# Editing a minibinder against a Chloroflexota ester cyclase

A glutamine sits on a helix of our target, an ester cyclase from Chloroflexota, between a patch of small and hydrophobic residues and a proline-rich loop. A 72-residue minibinder lays two helices against this surface. All structures and effects reported here are computed, not measured.

Target sequence: MDATGSIAELLDRLNQAWNSHDLAQVLPFYADDYEGTDVGVAAPLKGRAALASMLAGYWQAFPDLAFAELERIVEGNRVAIVWVAHGTHRGPIMNIPPSGRKLEVTGVSILLIEDGLVRRGRYIWDVAGVLRKIGLLPDLA

Starting binder: SNLTPKEQAKADYKYWYPAEDGGLDRIIAILEKYLAKNDPDSKTSRDFRKEVKKAEDKKVALKKRYDEVMAA

In silico complex, binder last:
Amino acid sequence: MDATGSIAELLDRLNQAWNSHDLAQVLPFYADDYEGTDVGVAAPLKGRAALASMLAGYWQAFPDLAFAELERIVEGNRVAIVWVAHGTHRGPIMNIPPSGRKLEVTGVSILLIEDGLVRRGRYIWDVAGVLRKIGLLPDLA
Amino acid sequence: SNLTPKEQAKADYKYWYPAEDGGLDRIIAILEKYLAKNDPDSKTSRDFRKEVKKAEDKKVALKKRYDEVMAA
């Protein structure tokens, strides 16, 4: 991975890559030995292939999935990005059949950047909010 | 509300095992698009072939489960 850009430039390009729905655009941002977690996936993610499977799962569930950044915090090589994601529920997610409903969910990505690559990632998002939007939990008062 | 086991097996088959856009076939298509255009000998490509196999095996398992519940 080219380390000539700033962390800010890397993060902008990473967001564009995630929104491309193209693994070839996303994976070069991640270390071969990437380790991460996502609240929607039961097991830790080890390596690029596990990340790719997570992405493919979300992209099949929400073919129009798109992220918009709301806020970022950078401290050295550690990053937190608060985002909102929009999508239409067209495929199964967490063993829930597609509802056809439009979703809006807020989440955060906590990333460790080493040698110009994402080495670790923690993806935390509002699972309960998604469940409410698809009708499996009551709306909040 | 929650689906019964039979309803869940039918839904799993319907939404994960489609021949068209969606489910496991879409996951396989996303992975195979990468495989078709990238180094076949890379660790990533080898791992992706394993992921395709997992998805294919899941298709077999879903079909089997569906056939079992429909025979009941």

Each mutant is made from the best design so far and compared with it. Residues belong to the binder unless marked as the target's.

## Ile27 to Lys

Ile27, in helix 1, rests on target Ala56 and Gln60. What does lysine do here?

The mutant underperforms in silico and is dropped. It has no reliable modelled placement, possibly because a charge is costly against the alanine's nonpolar methyl group.

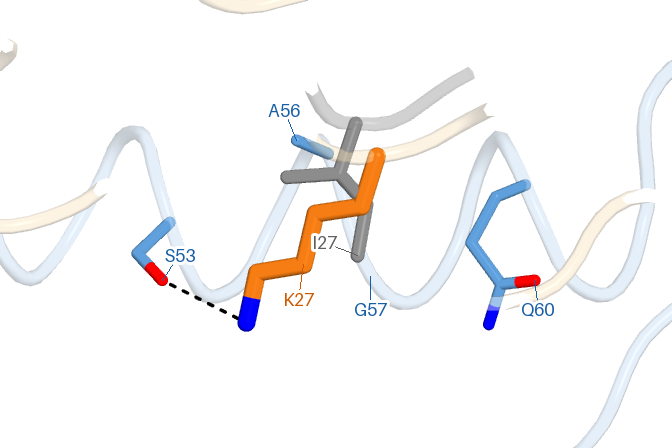
Ile27 to Lys near target Ala56, Gly57 and Gln60, with the old side chain gray, the new one orange and target residues blue. The close-ups each come from a single predicted structure, whose polar contacts are dashed; only those that persist from model to model count as bonds in the text.

## Gln8 to Thr

Gln8, in helix 1, hydrogen-bonds to the backbone of target Asn95. How does a shorter polar residue fare?

The edit is predicted to be neutral. Threonine makes no lasting contact, and Trp16 leaves target Gln60, so both interactions appear dispensable.

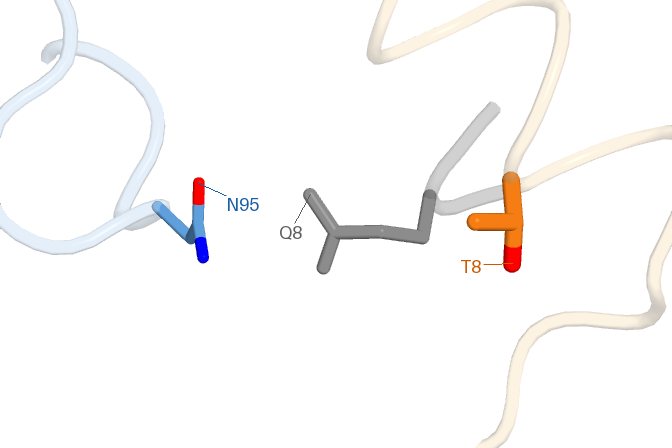
Gln8 to Thr beside target Asn95.

## Gly23 to Leu

The backbone of Gly23, in helix 1, hydrogen-bonds to target Gln60. What happens when leucine replaces it?

The prediction is strongly deleterious. No dependable binding arrangement emerges; leucine probably crowds a spot where the two proteins come close.

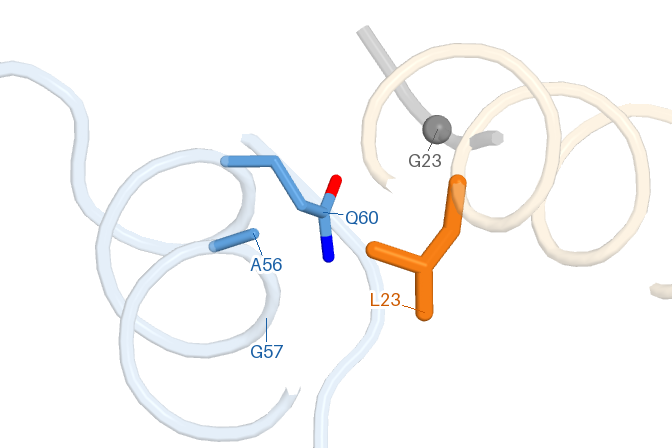
Gly23 to Leu near target Ala56, Gly57 and Gln60.

## Ala11 to Leu

Ala11, in helix 1, lies against target Pro97. Does a larger hydrophobic residue matter?

In silico, the effect is neutral. Leucine only grazes the proline, so its extra surface seems to go unused.

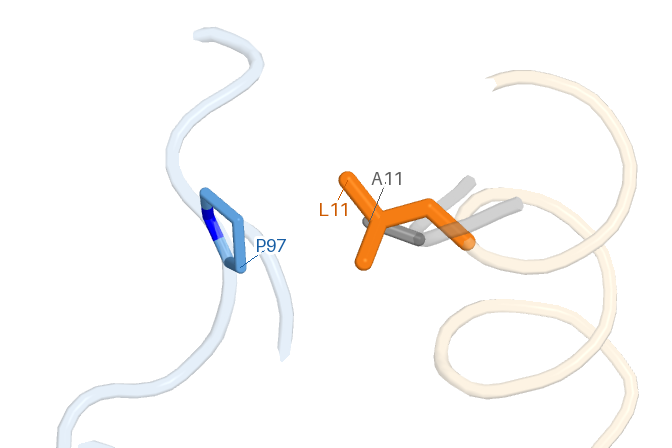
Ala11 to Leu beside target Pro97.

## Ala11 to Glu

What if a negative charge replaces the alanine that touches target Pro97?

This mutant computes level with the best design so far. Glutamate holds no persistent contact and can presumably keep its charge in water.

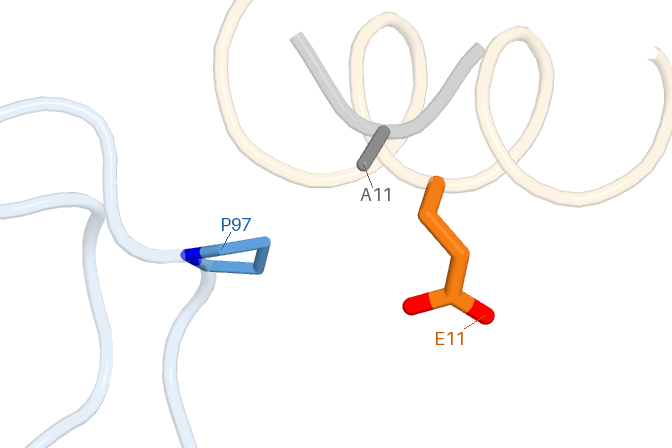
Ala11 to Glu with target Pro97.

## Tyr15 to Phe

Tyr15, in helix 1, covers target Pro92, Pro97 and Pro98. What follows from removing its hydroxyl?

The predicted effect is neutral. Phenylalanine meets target Pro92, Asn95, Ile96 and Pro97, and Glu20 reaches target Arg90. Meanwhile Trp16, Ile27 and Phe48 lose target Gln60, Ala56 and Ala49, respectively. Gains and losses may cancel.

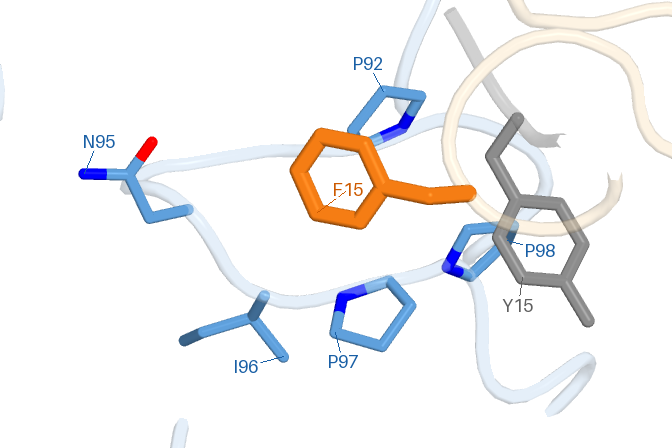
Tyr15 to Phe among target Pro92, Asn95, Ile96, Pro97 and Pro98.

## Gly23 to Asp

How does aspartate fare in place of Gly23, whose backbone bonds to target Gln60?

It underperforms severely in silico, with no trustworthy placement on the target. Like leucine, aspartate branches at its gamma carbon and may not fit; burying its charge could add to the cost.

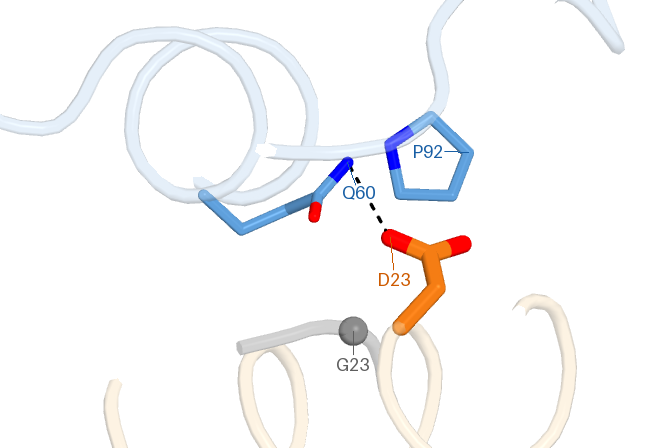
Gly23 to Asp near target Gln60 and Pro92.

## Ala11 to Gly

Ala11 offers target Pro97 a methyl group. What if it is removed?

The model finds the edit neutral. Glycine has no stable contact, suggesting that the methyl contributes little.

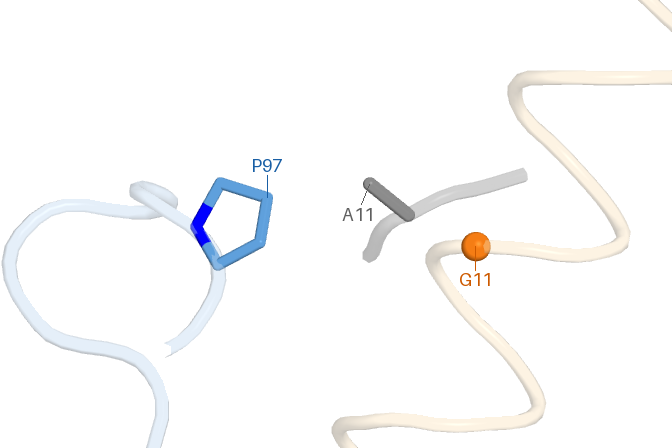
Ala11 to Gly near target Pro97.

## Leu31 to Ile

Leu31, in helix 1, just brushes target Leu23. Does moving its branch point matter?

The swap is predicted to be neutral. Isoleucine touches the same residue just as lightly, so it seems an equivalent filler, although Ile27 now also reaches target Gly57.

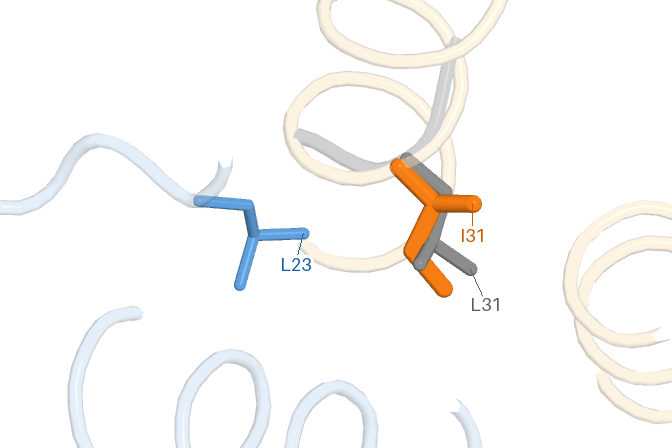
Leu31 to Ile beside target Leu23.

## Ala11 to Ser

How does a small polar residue compare with Ala11 against target Pro97?

The computed outcome is essentially unchanged. Serine skims the proline, whose ring offers its hydroxyl no hydrogen-bond partner.

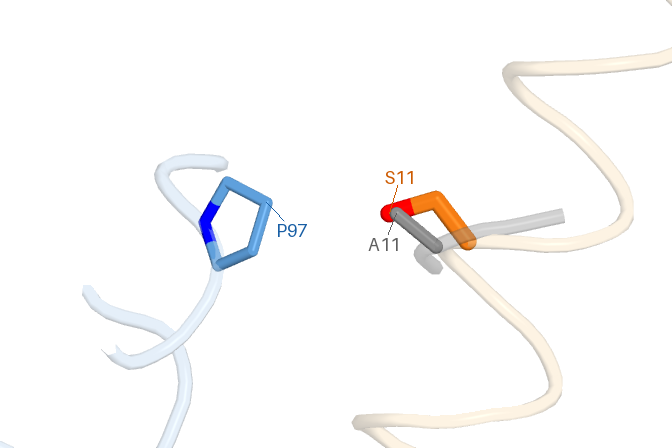
Ala11 to Ser next to target Pro97.

## Leu3 to Thr

Leu3, in a loop near the binder's start, makes glancing contact with target Pro97. What does threonine do?

It proves neutral in silico. Threonine keeps no regular contact, and Trp16 leaves target Gln60. The position is probably too peripheral to matter.

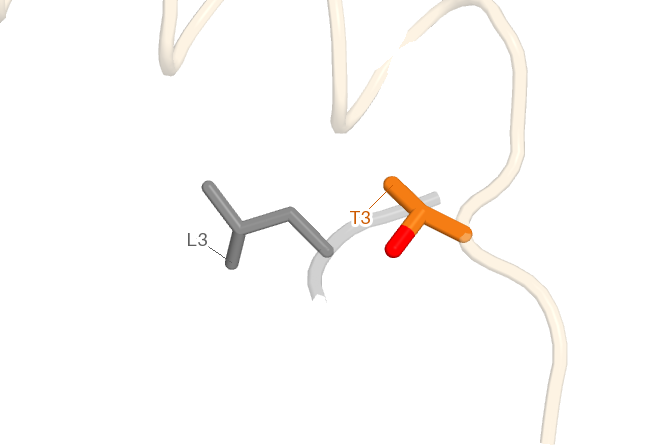
Leu3 to Thr, with the old binder laid onto the new pose and no target residue close enough to draw.

## Ala11 to Val

What about valine, compact and branched, where Ala11 meets target Pro97?

The edit is predicted to be neutral. Valine keeps the proline contact, but mutants without it do about as well, so this position seems to carry little of the interface.

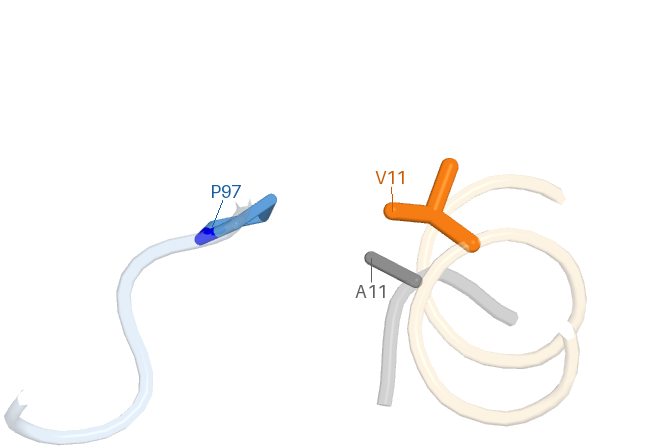
Ala11 to Val beside target Pro97.

## Arg26 to Tyr

Arg26, in helix 1, leans on target Gln60. How does an aromatic ring compare?

The mutant matches the best design so far in silico. Tyrosine spreads over target Trp59, Gln60 and Pro63; the contacts do not explain why this wider reach brings no gain.

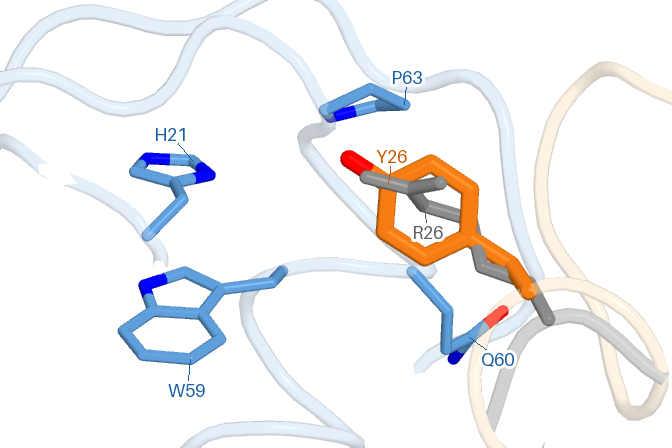
Arg26 to Tyr near target His21, Trp59, Gln60 and Pro63.

## Tyr34 to Glu

Tyr34, in helix 1, sits against target Leu23 and Ala24. What happens with glutamate?

The edit is predicted to be strongly deleterious, and the modelled placement becomes unreliable. It likely strips cover from a hydrophobic patch while bringing negative charge near target Asp22.

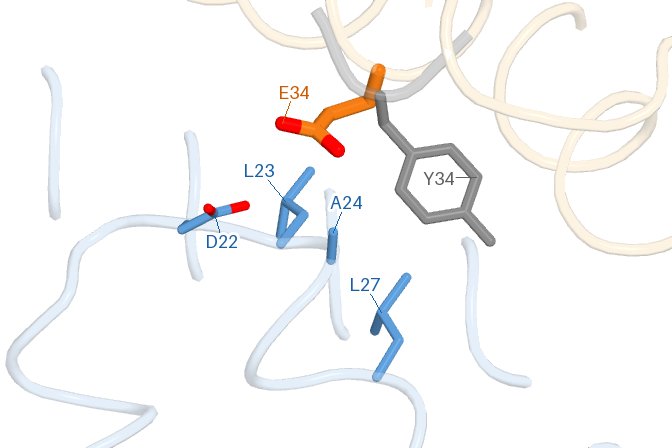
Tyr34 to Glu, laid onto the earlier design's pose, near target Asp22, Leu23, Ala24 and Leu27.

## Gly23 to Ser

Gly23 bonds to target Gln60 through its backbone. How does serine fare there?

The predicted result is neutral. Serine also hydrogen-bonds to target Gln60, and Arg26 gains bonds to the backbone of target Gln60 and Arg90. Serine seems small enough for a space that excludes leucine and aspartate.

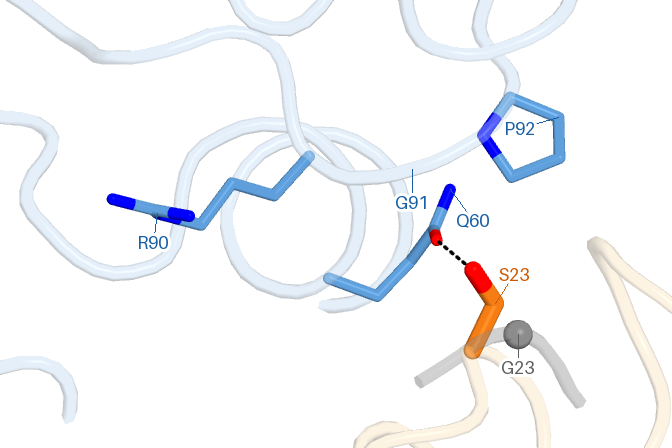
Gly23 to Ser among target Gln60, Arg90, Gly91 and Pro92.

## Phe48 to Ile

Phe48, in helix 2, contacts target Leu23, Leu27, Ala49 and Ala52. What does a smaller hydrophobic residue do?

The mutant outperforms the best design so far by a wide margin in silico and is carried forward. Isoleucine keeps only the alanines. Elsewhere Ile27 gains target Gly57, Leu31 gains target Ala52 and Thr44 gains target Arg48, while Trp16 leaves target Gln60 and Asp47 leaves target Ala49. Removing the bulky ring may let both helices settle more snugly.

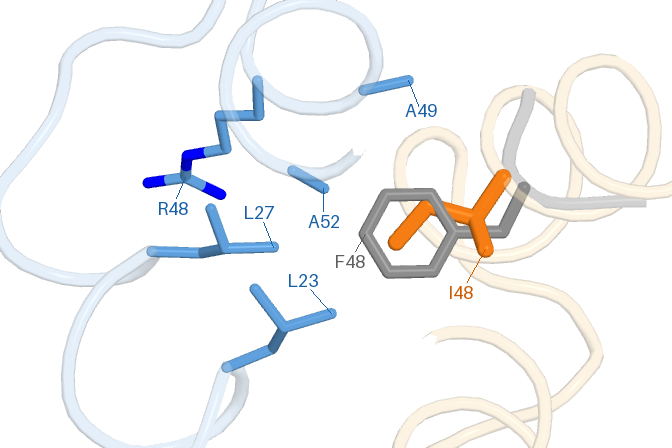
Phe48 to Ile among target Leu23, Leu27, Arg48, Ala49 and Ala52.

## Val60 to Lys

Val60, in helix 2, has no consistent contact with the target. Does lysine change anything?

The edit is neutral in silico, so Val60 stays. Lysine also makes no lasting contact, probably because it lies away from the interface.

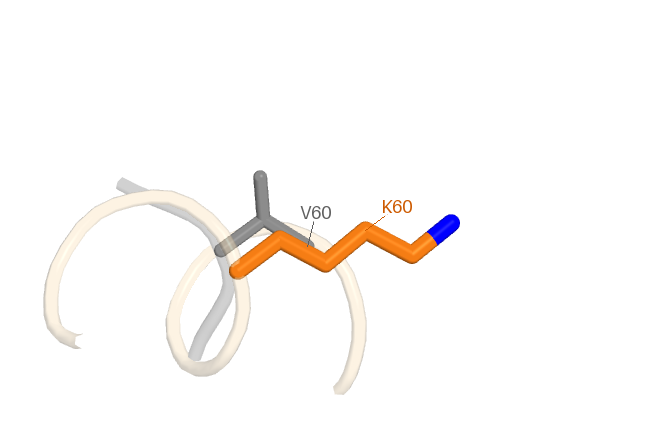
Val60 to Lys, with no target residue near enough to draw.

## Glu20 to Phe

Glu20, in helix 1, has no settled partner on the target. What does phenylalanine do in its place?

The edit is predicted to be clearly beneficial and is kept. Phe20 lies against target Pro92, Asn95 and Pro97. Trp16 moves from target Pro92 to Pro97, Ala19 gains target Pro98, and Tyr15 leaves target Pro97 and Pro98. Aromatic faces stack well on prolines, which plausibly explains the gain, though the neighboring shifts may contribute.

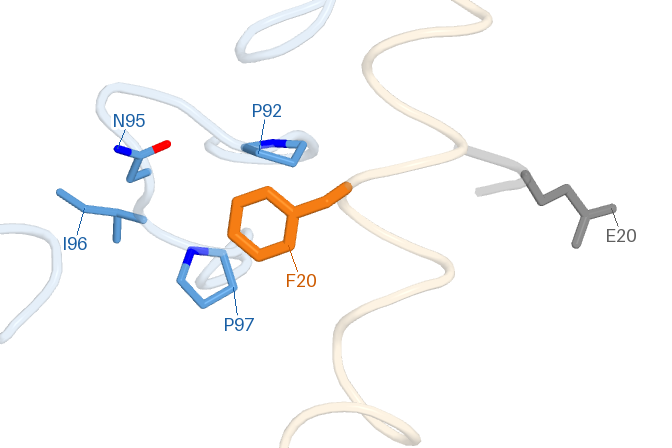
Glu20 to Phe near target Pro92, Asn95, Ile96 and Pro97, with the old binder laid onto the new pose.

## The resulting design

The best design overall combines Phe48 to Ile with Glu20 to Phe. It far outperforms the start in silico, and its interface is predicted with confidence.

Final binder: SNLTPKEQAKADYKYWYPAFDGGLDRIIAILEKYLAKNDPDSKTSRDIRKEVKKAEDKKVALKKRYDEVMAA

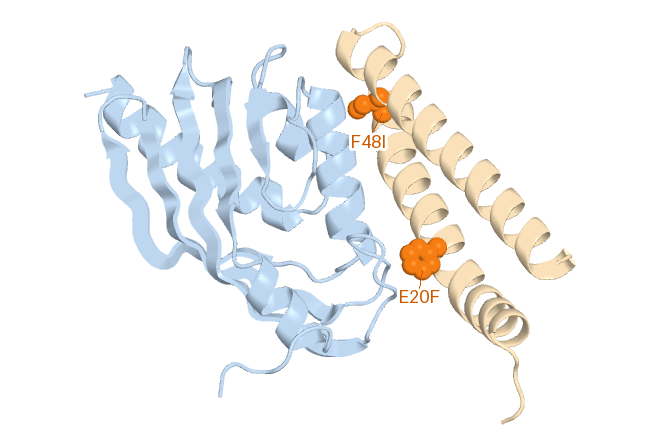
The final complex, with the target pale blue, the binder pale orange and the side chains that differ from the start as orange spheres.

## What this target wants from a binder

The predictions favor hydrophobic cover on the target's helices: Ile27 against target Ala56, Gly57 and Gln60, and Tyr34 against target Leu23, Ala24 and Leu27. Ile30 and Leu31 fill in this surface. Over target Ala49 and Ala52, position 48 does much better with compact isoleucine than with phenylalanine.

On the target's proline-rich loop, they favor an aromatic ring at position 20, with Trp16 and Ala19 alongside. Lys37 forms a salt bridge with target Asp22 and Glu51 hydrogen-bonds to target Ser53, though neither was tested by an edit.

Positions 3, 8, 11, 15, 26, 31 and 60 tolerate the edits tried, with no predicted gain. The predictions favor keeping position 23 as small as glycine or serine, and avoiding leucine or aspartate there, lysine at 27 and glutamate at 34.